# Nanobody replacements against a Roadblock/LAMTOR2 domain

An arginine stands out on a strand at this site, with an aspartate and a run of leucines just before it and a helix bearing more positive charges nearby. The target is a Roadblock/LAMTOR2 domain-containing protein from a Xanthomonadales bacterium, and the binder is a 122-residue nanobody.

Target sequence: MSEKDLLVELKRVLNDYLGNVSSTESVFIATLDGHLLLDRSRFEHPLGQVSPMAGSVLGISETLASQLLKQTLQDNIVIMDKNILGLFKVQDKEDSLFFGVICDRLVNLGKMITFAKITTKEINKVLDEQNLM

Starting nanobody: QVQLQESGGGLVQAGGSLRLSCAASGNTDDIDLSGWYRQAPGKERELVAGIIDDAGAFYADSVKGRFTISRDNAKNTVYLQMNSLKPEDTAVYYCAVDDLGSPSSFSSFNYWGQGTQVTVSS

In silico complex, binder last:
């Protein structure tokens, strides 16, 4: 699969999330060190600045979970006055990625999380088809 | 590689209707995101409406229930049906699109039209 075909397939996965969770404002995929790889938005957010900070949030949360609470971090949910930010790990063997979602504050949280888990599985499936997982 | 041409703007009385059109040419096969923005003099450009393949249409709160976005894939044309127009809708309206093959950017739209003026008199 070429880099362009990978980009096309991943954009389709992001579009599907937007279709399933109508209050979603932005979705993105980034590396854990904060490099934004891909995004789709209904409403603009400063994702180039959000992505690195979100990577730091995940890193600190992982340390809290693993070193202090002896547990595995699953996901991060950040609730703000107008939006909810969700950060969901996408596991691969050598390159750790995360799926980020910014929704309207009034989103159904269960729906947001449920479809995010489906989306991370679809992202992993596309990456496995690239033979680089 | 995508060129956009807006049309359908003009002068209309409050309460009236207009339909804006945005014809796309060039490498249009992978266009999956289309939208309309507007900019009034001295103000920032703002989203009006957009449509994403498989995810449907979305609207700014200020136009919900009055404006409808649609797409005709056979003509590679996106429409904005504008009903119950108000003087506050007066602006230059821009068509914008993105496609599946474009690299990530900090903006969702990679291609923009030159705009069409809509003026709503009281």

All structures and effects here are computed predictions, judged at the interface, and none is measured. Numbering runs sequentially along each chain, without an antibody scheme. Each mutant is built on and compared with the best design so far, called the reference. That begins as the starting nanobody, which has no reliable placement on the target.

## Mutant 1: L100→P

Introducing L100→P in CDR3 is predicted to lower binding. Proline restricts the backbone and removes an amide hydrogen, but neither version docks convincingly, so contacts cannot explain the drop.

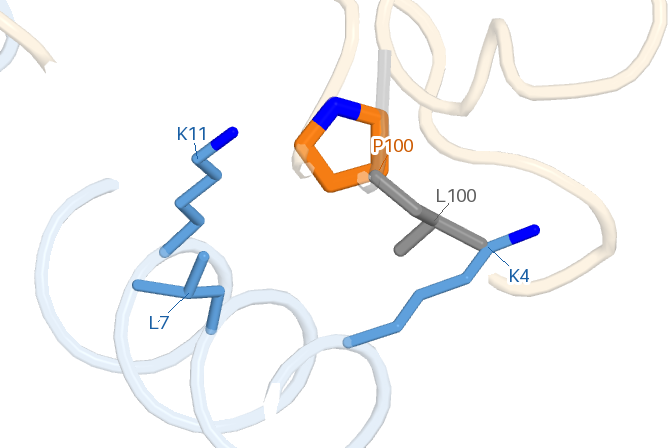
L100→P near target K4, L7 and K11, with the old side chain gray, the new one orange and target residues blue. Dashes in these pictures mark polar contacts in a single prediction; the description keeps to bonds found in a majority of the models.

## Mutant 2: D99→S and G101→N

Under D99→S and G101→N, computed affinity moves downward. CDR3 gives up a negative charge and a flexible glycine together. The pose remains uncertain, and neither replacement can be singled out.

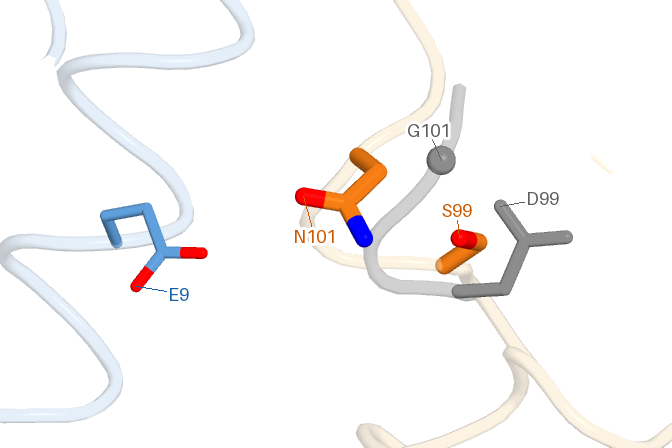
D99→S and G101→N, shown with target E9.

## Mutant 3: A55→T and S104→K

The A55→T and S104→K changes seem to hurt predicted binding. They add a branched side chain to CDR2 and a positive charge to CDR3, again without a dependable pose to interpret. The starting nanobody remains the reference.

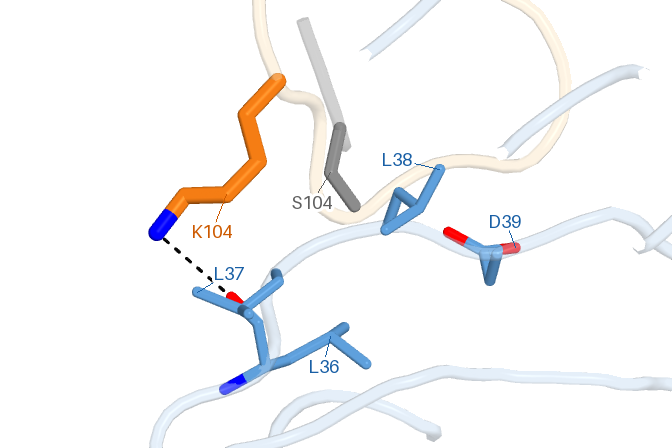
S104→K beside target L36, L37, L38 and D39.

## Mutant 4: F106→E

Predicted affinity for the F106→E variant goes up, and it becomes the reference. The nanobody now settles into an interpretable pose, although E106 in CDR3 makes no consistent target contact. Extra negative charge may suit a site rich in lysine and arginine, but no direct interaction accounts for the gain.

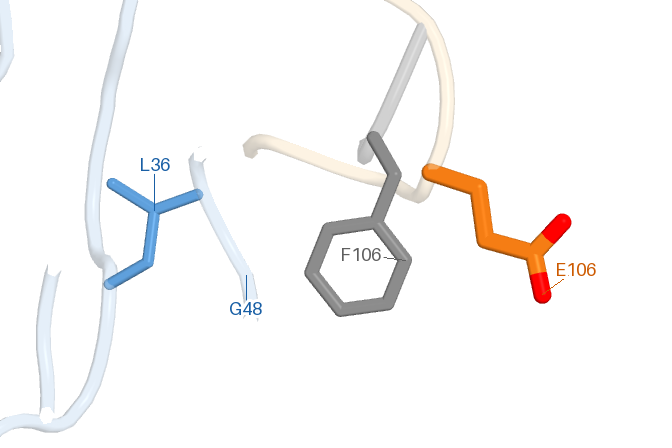
F106→E with target L36 and G48.

## Mutant 5: L33→I and D53→G

The complex bearing L33→I and D53→G is predicted to be looser than the reference. Beforehand, L33 in CDR1 rests against target R40, and D53 in CDR2 grazes target N15. Afterward the pose is uncertain. Altered packing or a floppier CDR2 could be responsible.

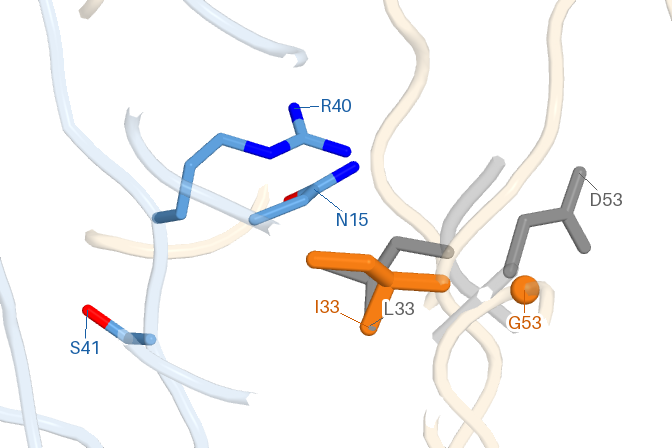
L33→I and D53→G around target N15, R40 and S41.

## Mutant 6: D32→E

Introducing D32→E is expected to lower binding sharply. In the reference, this CDR1 aspartate hydrogen-bonds to target N15 and forms a salt bridge with target R40, linking the helix and the strand. Glutamate keeps the charge, yet the mutant has no trustworthy pose. The extra methylene probably puts the carboxylate out of position.

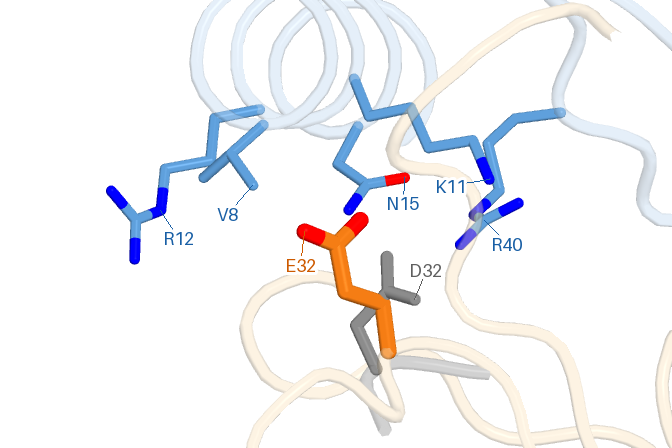
D32→E overlaid on the reference pose, with target K11, R12, N15 and R40.

## Mutant 7: S105→T

Under S105→T, modelled affinity hardly moves. Neither side chain at this CDR3 position holds a lasting target contact, so the added methyl presumably has little to disturb. The reference keeps serine.

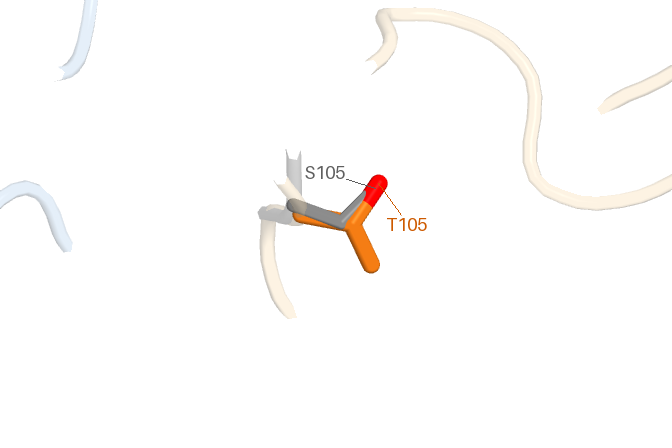
S105→T, with no target residue close enough to draw.

## Mutant 8: F58→Y

The F58→Y change seems to hurt predicted binding badly. F58 in CDR2 lies against target R42, whereas the tyrosine mutant cannot be placed reliably. The only addition is a hydroxyl, which may lack room or a hydrogen-bond partner.

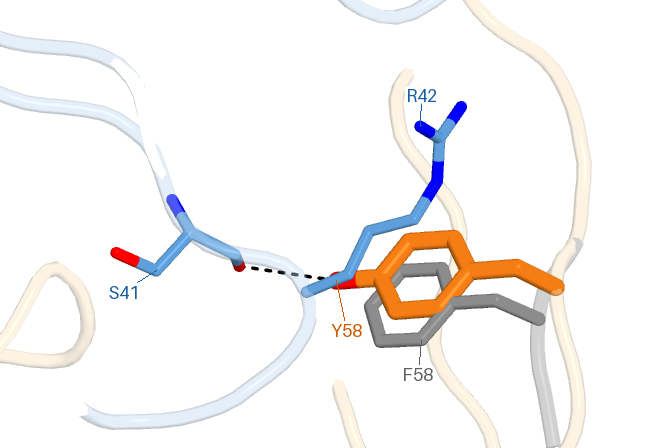
F58→Y beside target S41 and R42.

## Mutant 9: D54→R and S107→G

Predicted affinity for the D54→R and S107→G variant goes up greatly, and both replacements enter the reference. In CDR2, D54 only brushes target G19. R54 instead packs against target R12 and N15 and forms a salt bridge with D16, which plausibly offsets the like charge of R12. In CDR3, S107 hydrogen-bonds to target E44, while G107 uses its backbone to bond to target D39.

The rest of the interface shifts too. Binder A55 gains a backbone hydrogen bond to target R42, and binder F58 reaches target F43. Binder D98 loses its salt bridge with target K11, and binder S104 leaves target L36 and L38. The gain belongs to the pair, since neither replacement is tested alone.

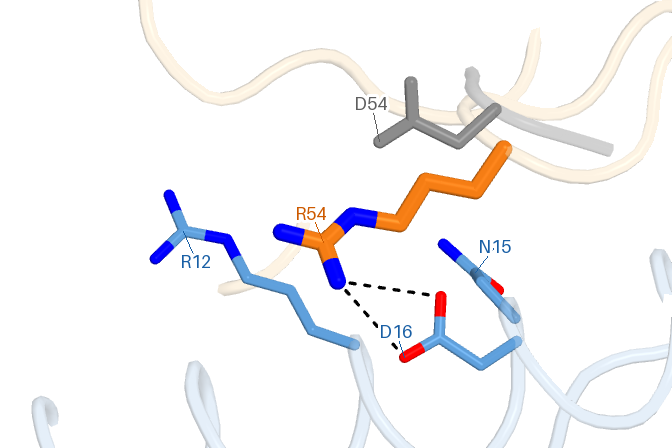
D54→R with target R12, N15 and D16.

## Mutant 10: F58→Y

The complex bearing F58→Y is predicted to be much looser than the new reference. Phenylalanine now packs against both R42 and F43 of the target, and tyrosine again leaves the pose unresolved. The aromatic neighbor apparently makes the hydroxyl no more welcome.

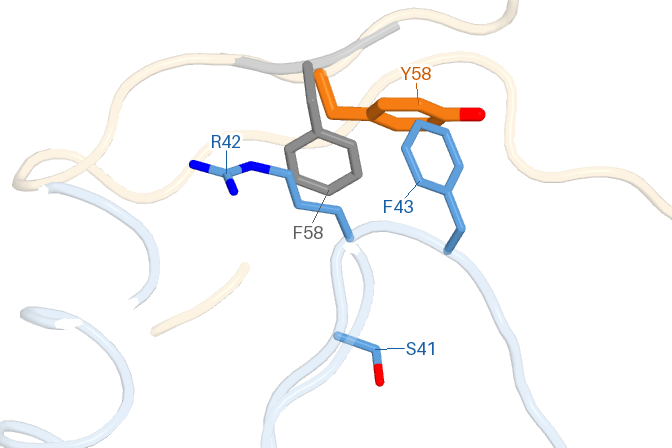
F58→Y overlaid on the reference pose, with target S41, R42 and F43.

## Mutant 11: D99→E and E106→Y

Introducing D99→E and E106→Y is expected to lower binding steeply. In the reference, the D99 backbone hydrogen-bonds to target K11 and R40. E106 now bonds through its backbone to target D39 and packs against target L47 and G48. The mutant has no dependable pose. Either larger side chain might distort CDR3 and misalign those backbone bonds.

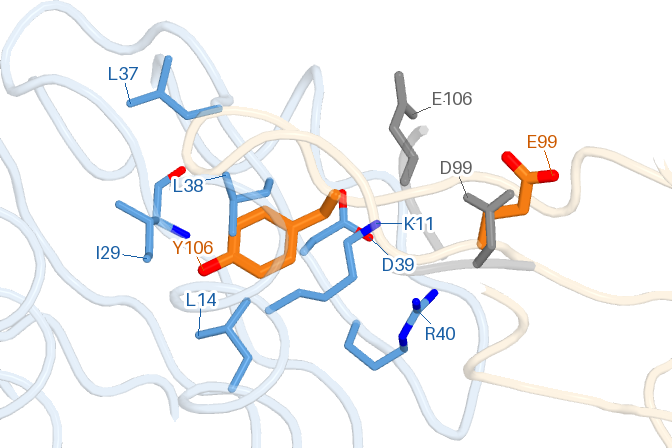
D99→E and E106→Y overlaid on the reference pose, with target K11, L38, D39 and R40.

## Mutant 12: D98→N

Under D98→N, computed affinity moves downward. D98 in CDR3 packs against target R40 and forms a salt bridge with it, while neutral asparagine hydrogen-bonds to target K11 and R40. Binder D30 gains a salt bridge with target K4, but binder G107 loses its backbone bond to target D39. Since the two side chains are nearly the same shape, the charge is probably what matters.

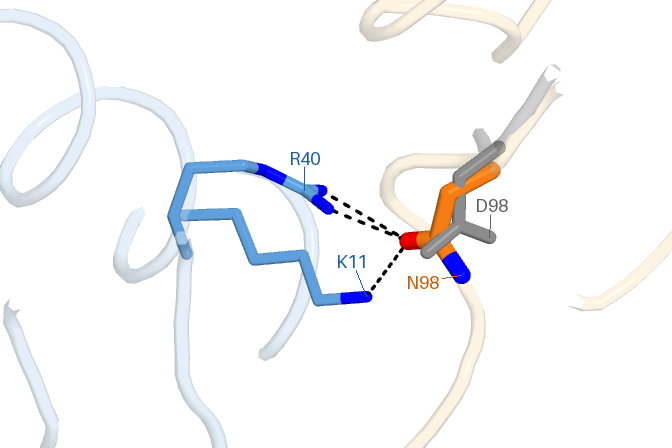
D98→N with target K11 and R40.

## Mutant 13: L33→R and D53→E

The L33→R and D53→E changes seem to do almost nothing to predicted binding. R33 trades leucine's packing on target R40 for a hydrogen bond to the target S41 backbone, bringing its own positive charge close to R40. E53 skims target N15, just as D53 does.

Elsewhere, binder I52 gains packing on target R42 and binder L100 a backbone bond to target K11, while binder D98 stops packing on R40. Gains and losses may cancel, and neither replacement is kept.

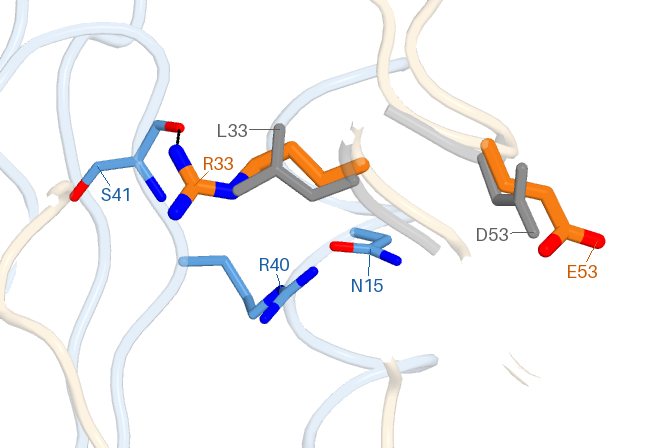
L33→R and D53→E around target N15, R40 and S41.

## Mutant 14: S102→H

Predicted affinity for the S102→H variant goes far down. S102 in CDR3 makes a backbone hydrogen bond to target K11, and with histidine no convincing pose remains. A bulky ring may keep the loop from approaching that lysine.

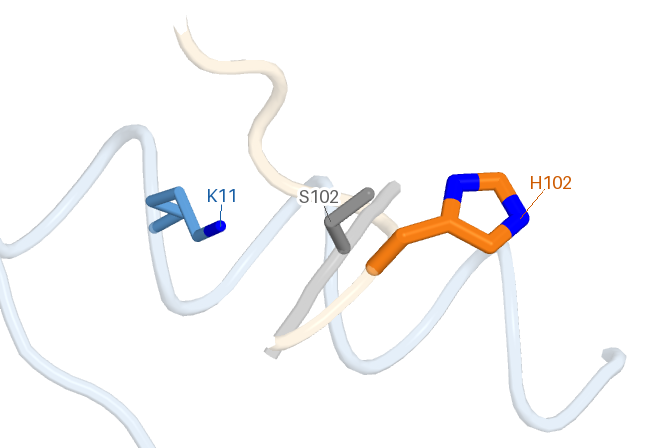
S102→H overlaid on the reference pose, with target K11.

## Mutant 15: D32→F and G107→V

The complex bearing D32→F and G107→V is predicted to be far looser, and its pose is unreliable. Phenylalanine cannot reproduce the bonds from D32 to target N15 and R40. Valine may resist the backbone shape that lets G107 bond to target D39. The D32→E result suggests position 32 could suffice to explain this, so the valine's share is unknown.

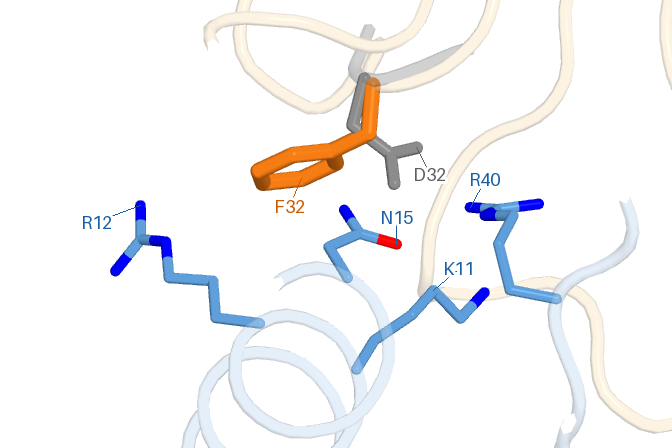
D32→F overlaid on the reference pose, with target K11, R12, N15 and R40.

## Mutant 16: F109→Y

Introducing F109→Y is predicted to raise binding, and this mutant becomes the reference. Neither ring at this CDR3 position touches the target consistently. However, binder S104 and E106 both gain packing against target L36, suggesting that tyrosine helps indirectly by adjusting the loop.

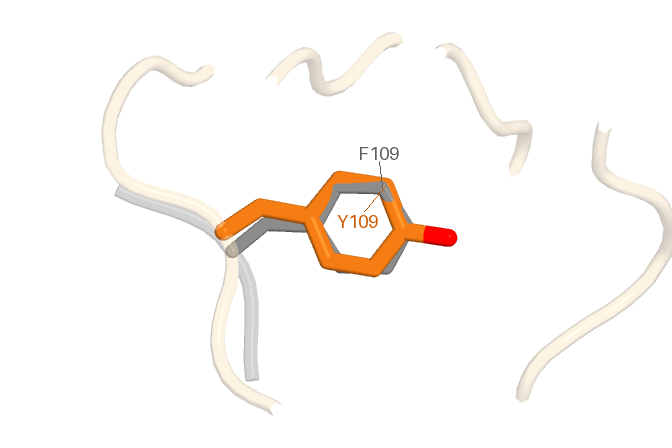
F109→Y, with no target residue within drawing range.

## Mutant 17: F58→Y

Under F58→Y, modelled affinity moves far downward. This time the pose can be read: Y58 keeps the packing on target R42 but loses target F43, and binder E106 loses target L36. The hydroxyl may displace the ring, which would fit the losses in both earlier backgrounds.

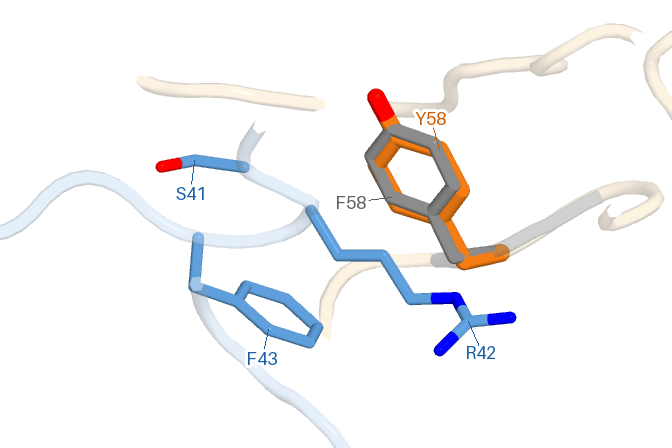
F58→Y beside target S41, R42 and F43.

## What the predictions favor

The best design is mutant 16, carrying D54→R, F106→E, S107→G and F109→Y. It has a confidently modelled interface and far better predicted binding than the start.

Final nanobody: QVQLQESGGGLVQAGGSLRLSCAASGNTDDIDLSGWYRQAPGKERELVAGIIDRAGAFYADSVKGRFTISRDNAKNTVYLQMNSLKPEDTAVYYCAVDDLGSPSSEGSYNYWGQGTQVTVSS

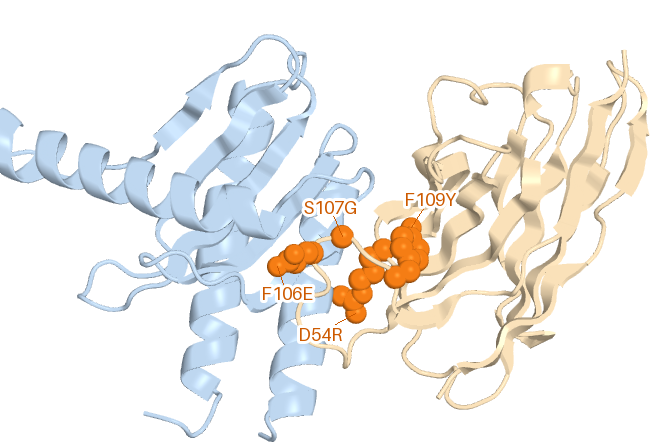
The final complex, with the target pale blue, the binder pale orange and side chains that differ from the start as orange spheres.

The predictions favor short acidic side chains around target R40. Binder D32 and D98 both form salt bridges with it, and D32 also bonds to target N15. On the target helix, binder R54 pairs with D16, although its benefit is seen only together with G107. Binder L100 covers target V8, K11 and R12. At the target's R42–F43 loop, the preferred partner is phenylalanine at binder position 58, with framework L47 also packing on F43.

CDR3 appears to need a shape that presents its backbone to the target. Binder D99 and S102 bond this way to target K11, and binder residues 105 to 107 to target D39. Small residues at 102 and 107, glutamate at 106 and tyrosine at 109 fit that arrangement.

The replacements to avoid, on these predictions, are a longer acid at binder position 32, a neutral amide at 98, a bulky ring at 102 and tyrosine at 58.